# Substitutions in a minibinder against a bacterial RiboL-PSP-HEPN domain-containing protein

The target is a bacterial RiboL-PSP-HEPN domain-containing protein.

Target sequence: MQIDINNFQPFQHDKQESKNQLINFARTQDVSKVEGVFTATLIYTNLVDYLAKHLLENLRKMVCIDTYKRFGGVFYYDPNNQRINLSLGELCNNLDHFDFPDKKDLMENLRKFSKLRNQIMHNLMQLDLTNNAAQFEQDLKNVSALAEEVLLKYNIIVRGVTTVWQVANNPQQ

Starting binder sequence: MKNLLKLLKKILKSIPSPEIIKIIADLFLDFMKETGPPEEDFKELKEEAREIVEEAIKELKKKKKK

The predicted pose of the binder on its target:
Amino acid sequence: MQIDINNFQPFQHDKQESKNQLINFARTQDVSKVEGVFTATLIYTNLVDYLAKHLLENLRKMVCIDTYKRFGGVFYYDPNNQRINLSLGELCNNLDHFDFPDKKDLMENLRKFSKLRNQIMHNLMQLDLTNNAAQFEQDLKNVSALAEEVLLKYNIIVRGVTTVWQVANNPQQ
Amino acid sequence: MKNLLKLLKKILKSIPSPEIIKIIADLFLDFMKETGPPEEDFKELKEEAREIVEEAIKELKKKKKK
Repeated sequence: MQIDINNFQPFQHDKQESKNQLINFARTQDVSKVEGVFTATLIYTNLVDYLAKHLLENLRKMVCIDTYKRFGGVFYYDPNNQRINLSLGELCNNLDHFDFPDKKDLMENLRKFSKLRNQIMHNLMQLDLTNNAAQFEQDLKNVSALAEEVLLKYNIIVRGVTTVWQVANNPQQ
Repeated sequence: MKNLLKLLKKILKSIPSPEIIKIIADLFLDFMKETGPPEEDFKELKEEAREIVEEAIKELKKKKKK
């Protein structure tokens, strides 16, 4: 399926209200209980994975559209024609191929989130689910803070990249 | 594996939205797939999770009518 090159708008989001409801649900989980820790961790994982994937998909698409326009339609390639089913670690490796503002801080947070999330989930799988979650309290505070920081940095990066794209693709009078 | 299904059941009972119930169940299954259970065990897990989701949505609709 061909991209509509002349009408491409980067970083469009589907189901924003549902995402907001889900994030709010994560923020309200009772983290003194294993259920709350597990639920919040799942939701924050979904958020971070989505943001990393969405950034990668849009950066790839922007490069391909720019290349296609520069070469008069000779080099069309849809980098998202294949389903993206990458782990967060793989998403980070692919994002390293791009250079964008605040990349260092974003990548550091993504990698820290991935490590801590894996630690929490591994430990949850090994525990008796009737036990309290007190041992996870600090880790969950840290992982939720990382997820919120990723969201903040993602929004700053997206705003900056989108502004540059719009200036480059809007004719001046 | 059964302990995680008990956890899923507890989680879904507290969610007031069928849409969020389905999303959480999908996220749970995605996590379980990444942990690498044998393919046969994962198929069984998927079906049990589906039944839990259906039960949770039924209970939610029942509460709404009261």

All structures and binding effects described here are computed predictions, not measurements.

## Binder helix 3 and the loop after helix 1

Trial 1 combines I57→V and K64→Q in the binder, and predicted affinity is essentially unchanged. Both positions lie in helix 3, and neither holds a steady contact with the target before or after. Elsewhere, binder K10 loses its packing and salt bridge with target E35, at no evident cost. The starting design remains the baseline.

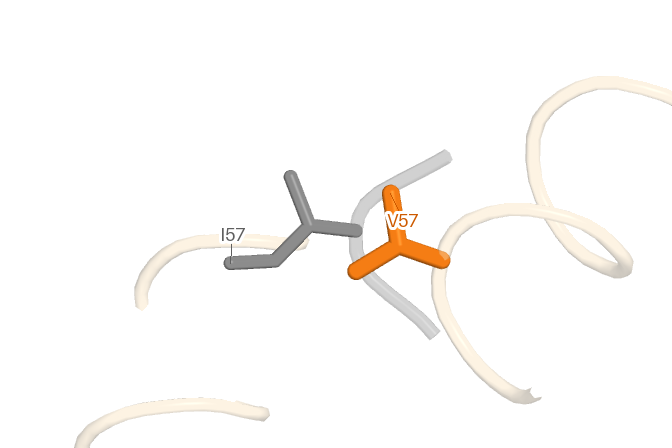
Binder I57→V, with the old side chain in gray and the new one in orange; target residues, blue in the close-ups, are too distant to appear here. Each close-up shows one of several predicted models, with close polar atoms joined by dashes; the text goes by what most predictions agree on, which may be fewer bonds.

In trial 2, I15→Y with T35→H also leaves predicted affinity level. Binder I15, in the loop, rests against target F25; tyrosine keeps that contact and reaches target T39, forming a hydrogen bond. In helix 2, position 35 trades a glancing contact with target M125 for equally faint ones with R117 and N118, while binder F31 gains packing against target R117. The added contacts bring no net benefit, and neither substitution is kept.

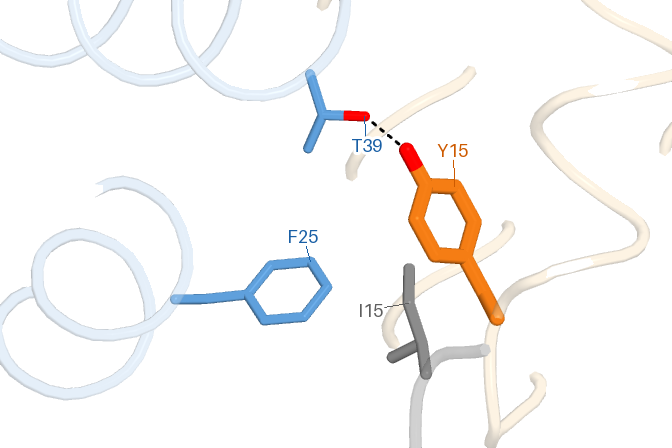
Binder I15→Y beside target F25 and T39.

## The surface around target F38 and the start of binder helix 2

Trial 3 pairs I11→T with F28→D, and predicted affinity decreases. In the baseline, I11 of binder helix 1 lies against target E35, F38 and T39, and F28 of helix 2 also meets target F38. The variant cannot be placed reliably on the target. Polar and charged groups probably make poor partners for the F38 ring, but the two substitutions cannot be judged separately. Both are dropped.

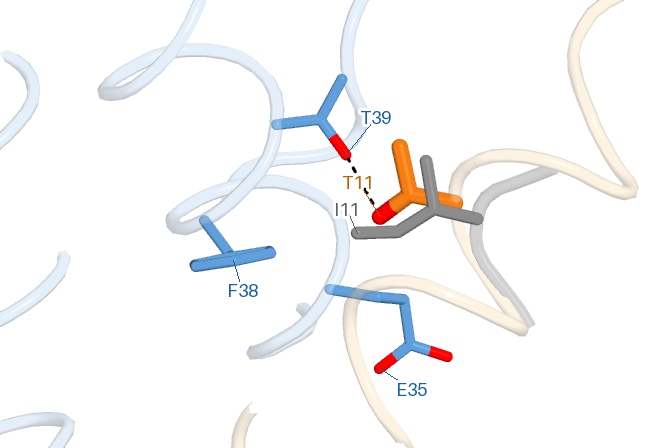
Binder I11→T with target E35, F38 and T39.

With L7→Q alone, in trial 4, predicted affinity decreases sharply. Binder L7, in helix 1, nestles among target V34, E35, F38 and L129, whereas the glutamine variant has no well-defined binding mode. These surroundings are largely nonpolar, so a likely explanation is that the amide would give up its water without finding good hydrogen-bond partners. L7 stays.

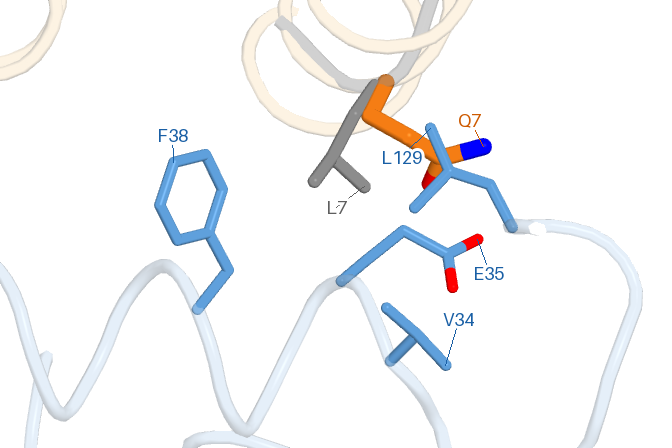
Binder L7→Q, with the variant overlaid on the earlier design's pose, among target V34, E35, F38 and L129.

Trial 5 makes I24→V, with no appreciable change in predicted affinity. Binder I24, in helix 2, sits against target I43. Valine, one carbon smaller, only grazes target L22 and I43. This position seems to tolerate somewhat looser packing, but the baseline keeps isoleucine.

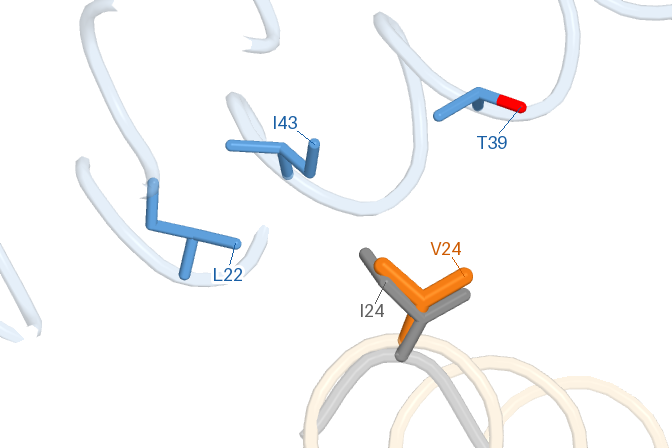
Binder I24→V near target L22, T39 and I43.

E19→D, in trial 6, likewise leaves predicted affinity about where it was. Binder E19, early in helix 2, just brushes target S18, and the shorter aspartate has no lasting target contact. The charge is preserved and the lost contact is marginal, which may explain the flat response. The substitution is not adopted.

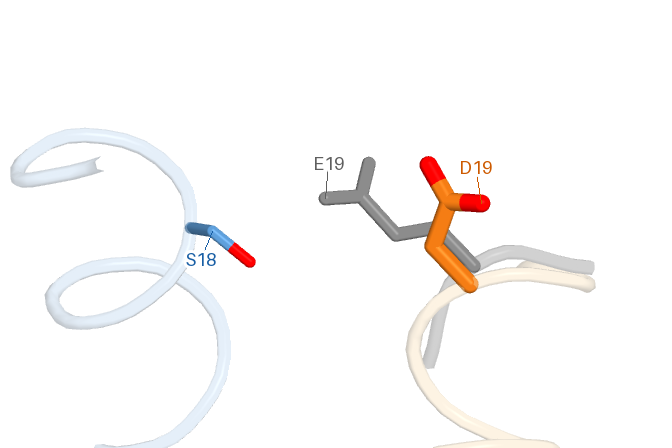
Binder E19→D near target S18.

## Binder helix 1 and the patch formed by target F38 and M125

Trial 7 introduces I11→F, and the decrease in predicted affinity is large. Isoleucine fits against target E35, F38 and T39, but with phenylalanine no dependable arrangement of the complex emerges. Since both side chains are hydrophobic, size or shape is the likelier problem: a rigid ring may not fit between binder helix 1 and the target helix. The baseline is unchanged.

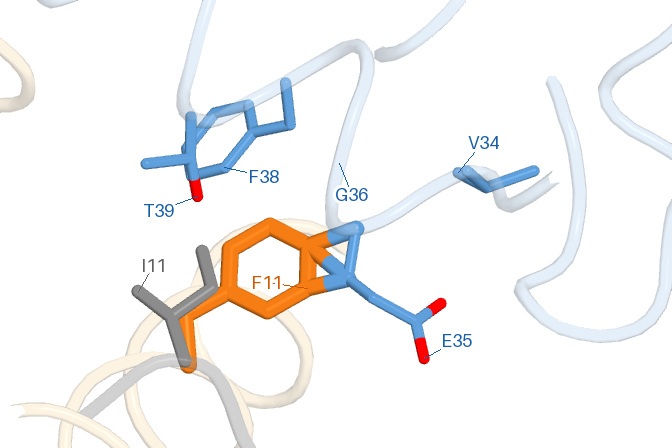
Binder I11→F with target V34, E35, G36, F38 and T39.

In trial 8, L7→R decreases predicted affinity. The leucine's packing against target V34, E35, F38 and L129 gives way to an uncertain placement of the binder. Although arginine could in principle pair with target E35, this result and the glutamine result suggest that the site prefers a nonpolar occupant. Arginine is not kept.

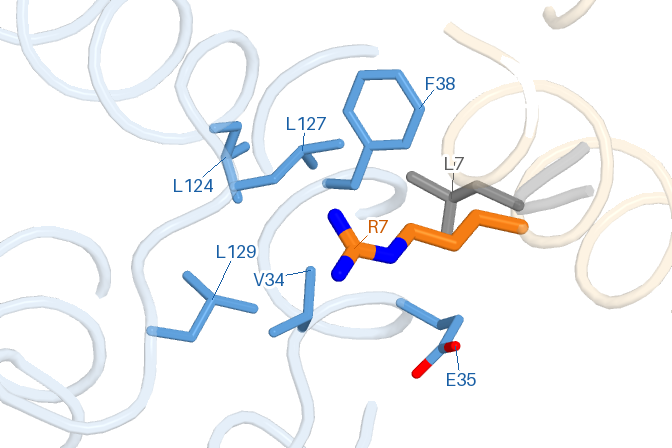
Binder L7→R among target V34, E35, F38, L124, L127 and L129.

Trial 9 combines L4→M and F31→Y; predicted affinity holds steady. In binder helix 1, L4 has only slight contact with target M125, while methionine settles against both F38 and M125. In helix 2, tyrosine retains the phenylalanine's contacts with target F38, L42, M121 and M125, so the extra hydroxyl appears to be accommodated. The pair is tolerated but not carried forward.

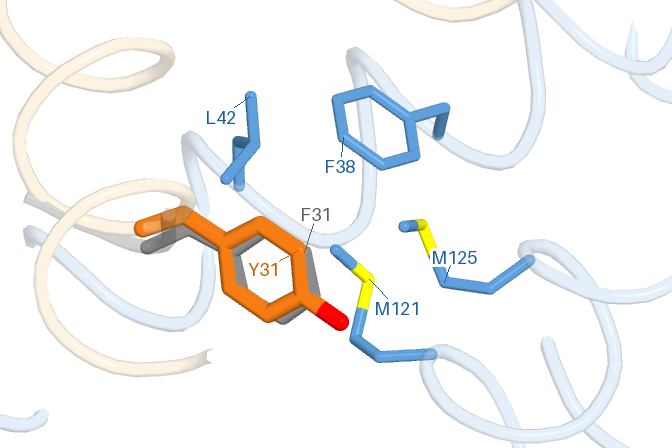
Binder F31→Y against target F38, L42, M121 and M125.

## The target helices carrying L22 and L42

With I20→M, in trial 10, predicted affinity increases. Binder I20, near the start of helix 2, only skims target L22 and F25, whereas methionine packs against both and against target Q21. Its longer, unbranched and flexible side chain plausibly spans a gap that isoleucine leaves open, covering more nonpolar surface. As the only substitution, it accounts for the gain, and the M20 design becomes the baseline.

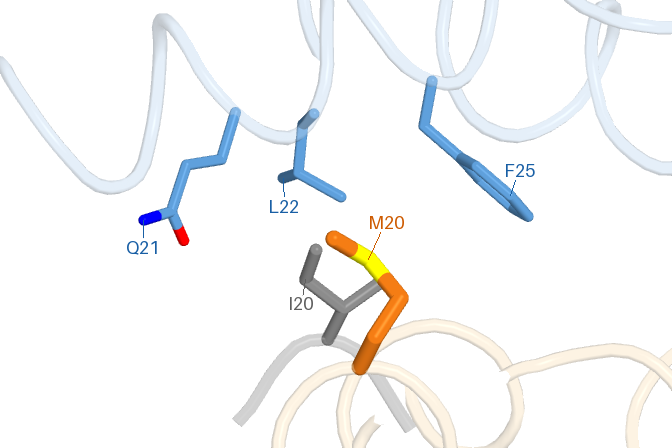
Binder I20→M with target Q21, L22 and F25.

Trial 11 adds I11→A and L27→F, and predicted affinity increases substantially. Alanine in helix 1 keeps only light contact with target E35, F38 and T39. In helix 2, phenylalanine preserves the leucine's contacts with target L42, I43 and N46 and extends to L22.

The interface also adjusts elsewhere. Binder N3 gains a hydrogen bond to the backbone of target M125, binder K6 meets target L129, and binder L7 reaches target L124, while binder M20 loses target Q21. One interpretation is that a small residue at 11 lets helix 1 seat differently as the ring at 27 fills more space, though neither substitution can be credited alone. Both join M20 in the baseline.

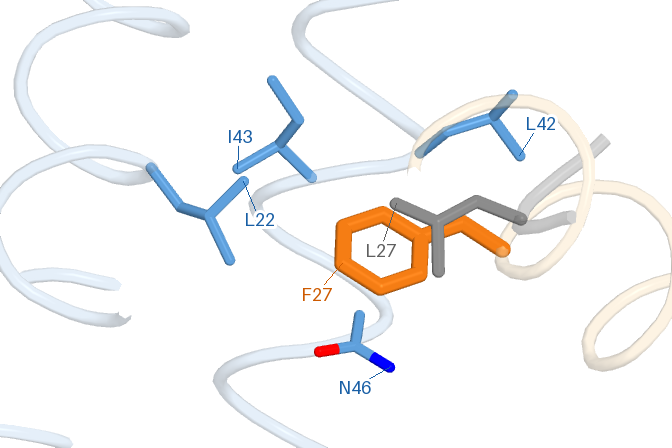
Binder L27→F with target L22, L42, I43 and N46.

## The target segment from R117 to L129 and its neighbors

In trial 12, N3→D decreases predicted affinity. Binder N3, in helix 1, lies against target M125 and hydrogen-bonds to its backbone; aspartate loses the bond and is left with minimal contact. The side chains are similar in size, but only asparagine normally donates hydrogen bonds, which would explain the loss if the partner is the backbone carbonyl. N3 is retained.

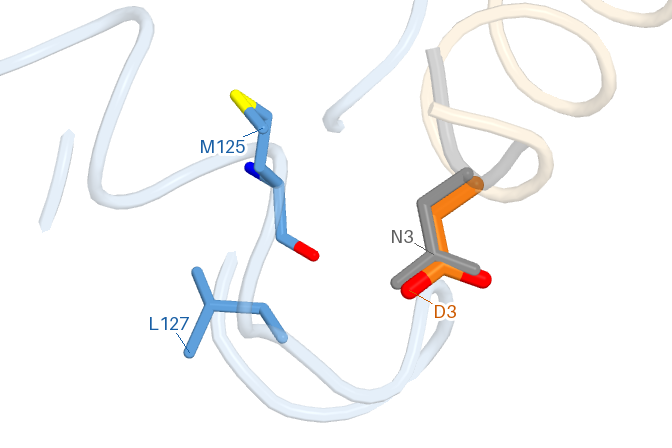
Binder N3→D near target M125 and L127.

Trial 13 pairs L7→Y with K33→S, giving a steep decrease in predicted affinity. Tyrosine keeps the leucine's contacts with target V34, F38, L124 and L129 and adds hydrogen bonds to the backbone of target L124 and L127. However, it no longer packs against target E35, and the salt bridge from binder K10 to E35 disappears. In helix 2, serine gives up the lysine's faint contact with target N85.

The same salt bridge is lost harmlessly in trial 1, so a poor fit of the bulky ring may matter more, although K33→S could contribute. New hydrogen bonds evidently do not guarantee a better design, and the pair is discarded.

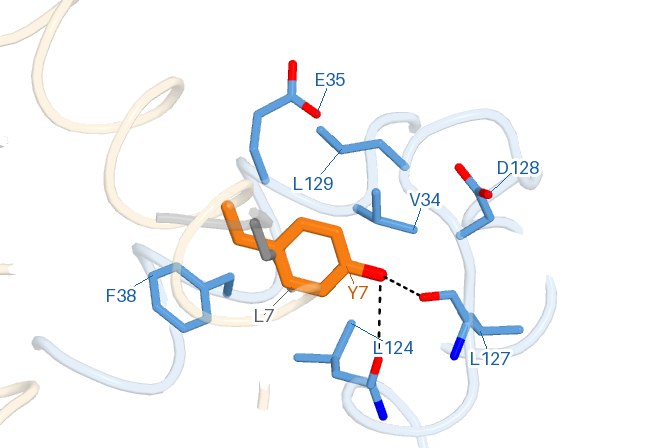
Binder L7→Y among target V34, E35, F38, L124, L127, D128 and L129.

T35→A, in trial 14, has little effect on predicted affinity. Neither threonine nor alanine at this helix 2 position engages the target consistently. Binder L4 picks up a contact with target M121 without an evident advantage, and the baseline keeps T35.

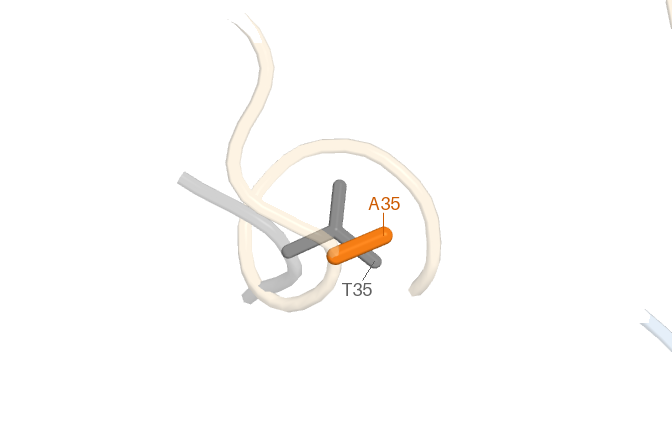
Binder T35→A, with no target residue near enough to be drawn.

When K10→P and F27→W are combined in trial 15, predicted affinity decreases greatly. Binder K10 packs against target E35 and forms a salt bridge with it, whereas proline scarcely reaches it. Tryptophan at 27 keeps target L42 but leaves L22, I43 and N46 for T45, R117 and M121, and hydrogen-bonds to target D49.

The whole binder shifts. It gains some contacts, including binder M1 with target M125, but binder M20, I24 and F31 lose target F25, I43 and R117, respectively. Proline may distort helix 1, and tryptophan may be too large for the phenylalanine's site; the trial does not separate these explanations. Neither substitution is kept.

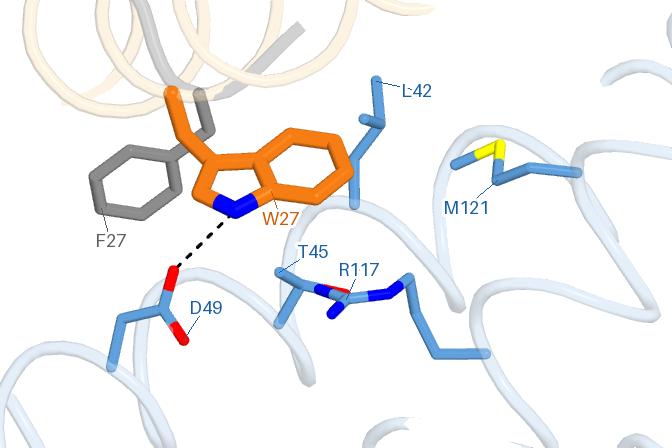
Binder F27→W, with the old binder overlaid on the new pose, beside target L42, T45, D49, R117 and M121.

Trial 16 makes L8→I and F27→L, and predicted affinity decreases. Position 8 in helix 1 contacts target F38 with either side chain, and leucine at 27 still meets target L22, L42, I43 and N46, so the direct contacts do not explain the result. Elsewhere, binder L7 loses target L129 and binder F31 loses target R117. The outcome is consistent with phenylalanine filling its site better, but the branched isoleucine at 8 could also disturb the fit. The baseline stands.

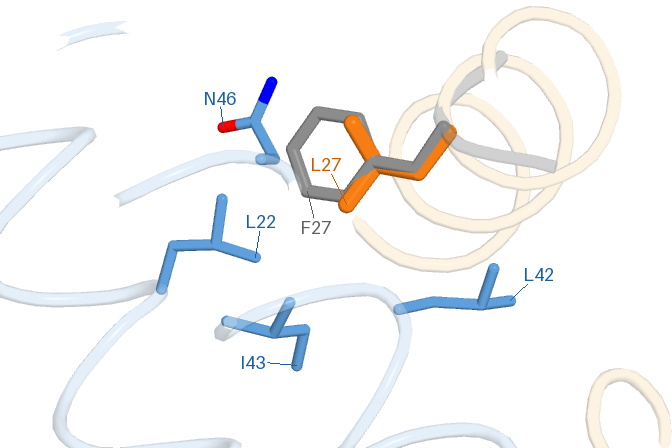
Binder F27→L with target L22, L42, I43 and N46.

## The interface as a whole

The best design is the one from trial 11. It carries I11→A, I20→M and L27→F, and its predicted affinity is far above that of the starting design.

Final binder sequence: MKNLLKLLKKALKSIPSPEMIKIIADFFLDFMKETGPPEEDFKELKEEAREIVEEAIKELKKKKKK

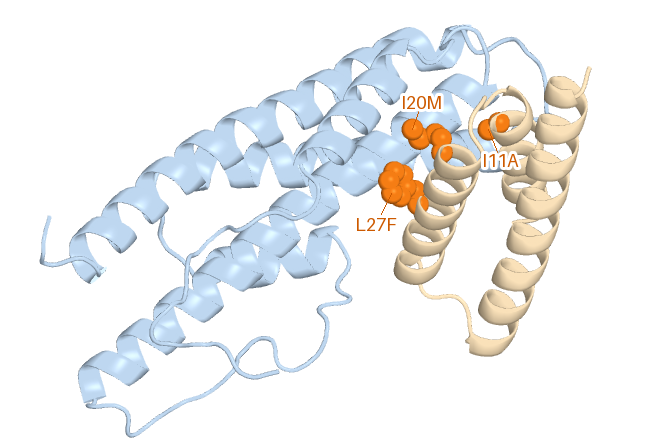
The final complex, with the target in pale blue, the binder in pale orange and the side chains that differ from the start as orange spheres.

The predictions favor a mostly hydrophobic face built from binder helices 1 and 2. Binder L4, L7, L8 and F28 surround target F38, and leucine is preferred at 7 over every alternative tried. Position 20 benefits from methionine's reach toward target L22 and F25. Phenylalanine at 27, against target L22, L42, I43 and N46, is favored together with a small alanine at 11, while an aromatic ring at 31 covers target L42, R117 and M121. Among polar contacts, the predictions support asparagine at 3 for its bond to the backbone of target M125; the value of the salt bridge between binder K10 and target E35 is less certain.

The substitutions tried at binder positions 15, 19 and 35 and in helix 3 offer little. The predictions argue against glutamine or arginine at 7, phenylalanine at 11 and aspartate at 3. On the weaker evidence of paired substitutions, they also disfavor tyrosine at 7, polar residues at 11 and 28, and proline at 10 combined with tryptophan at 27.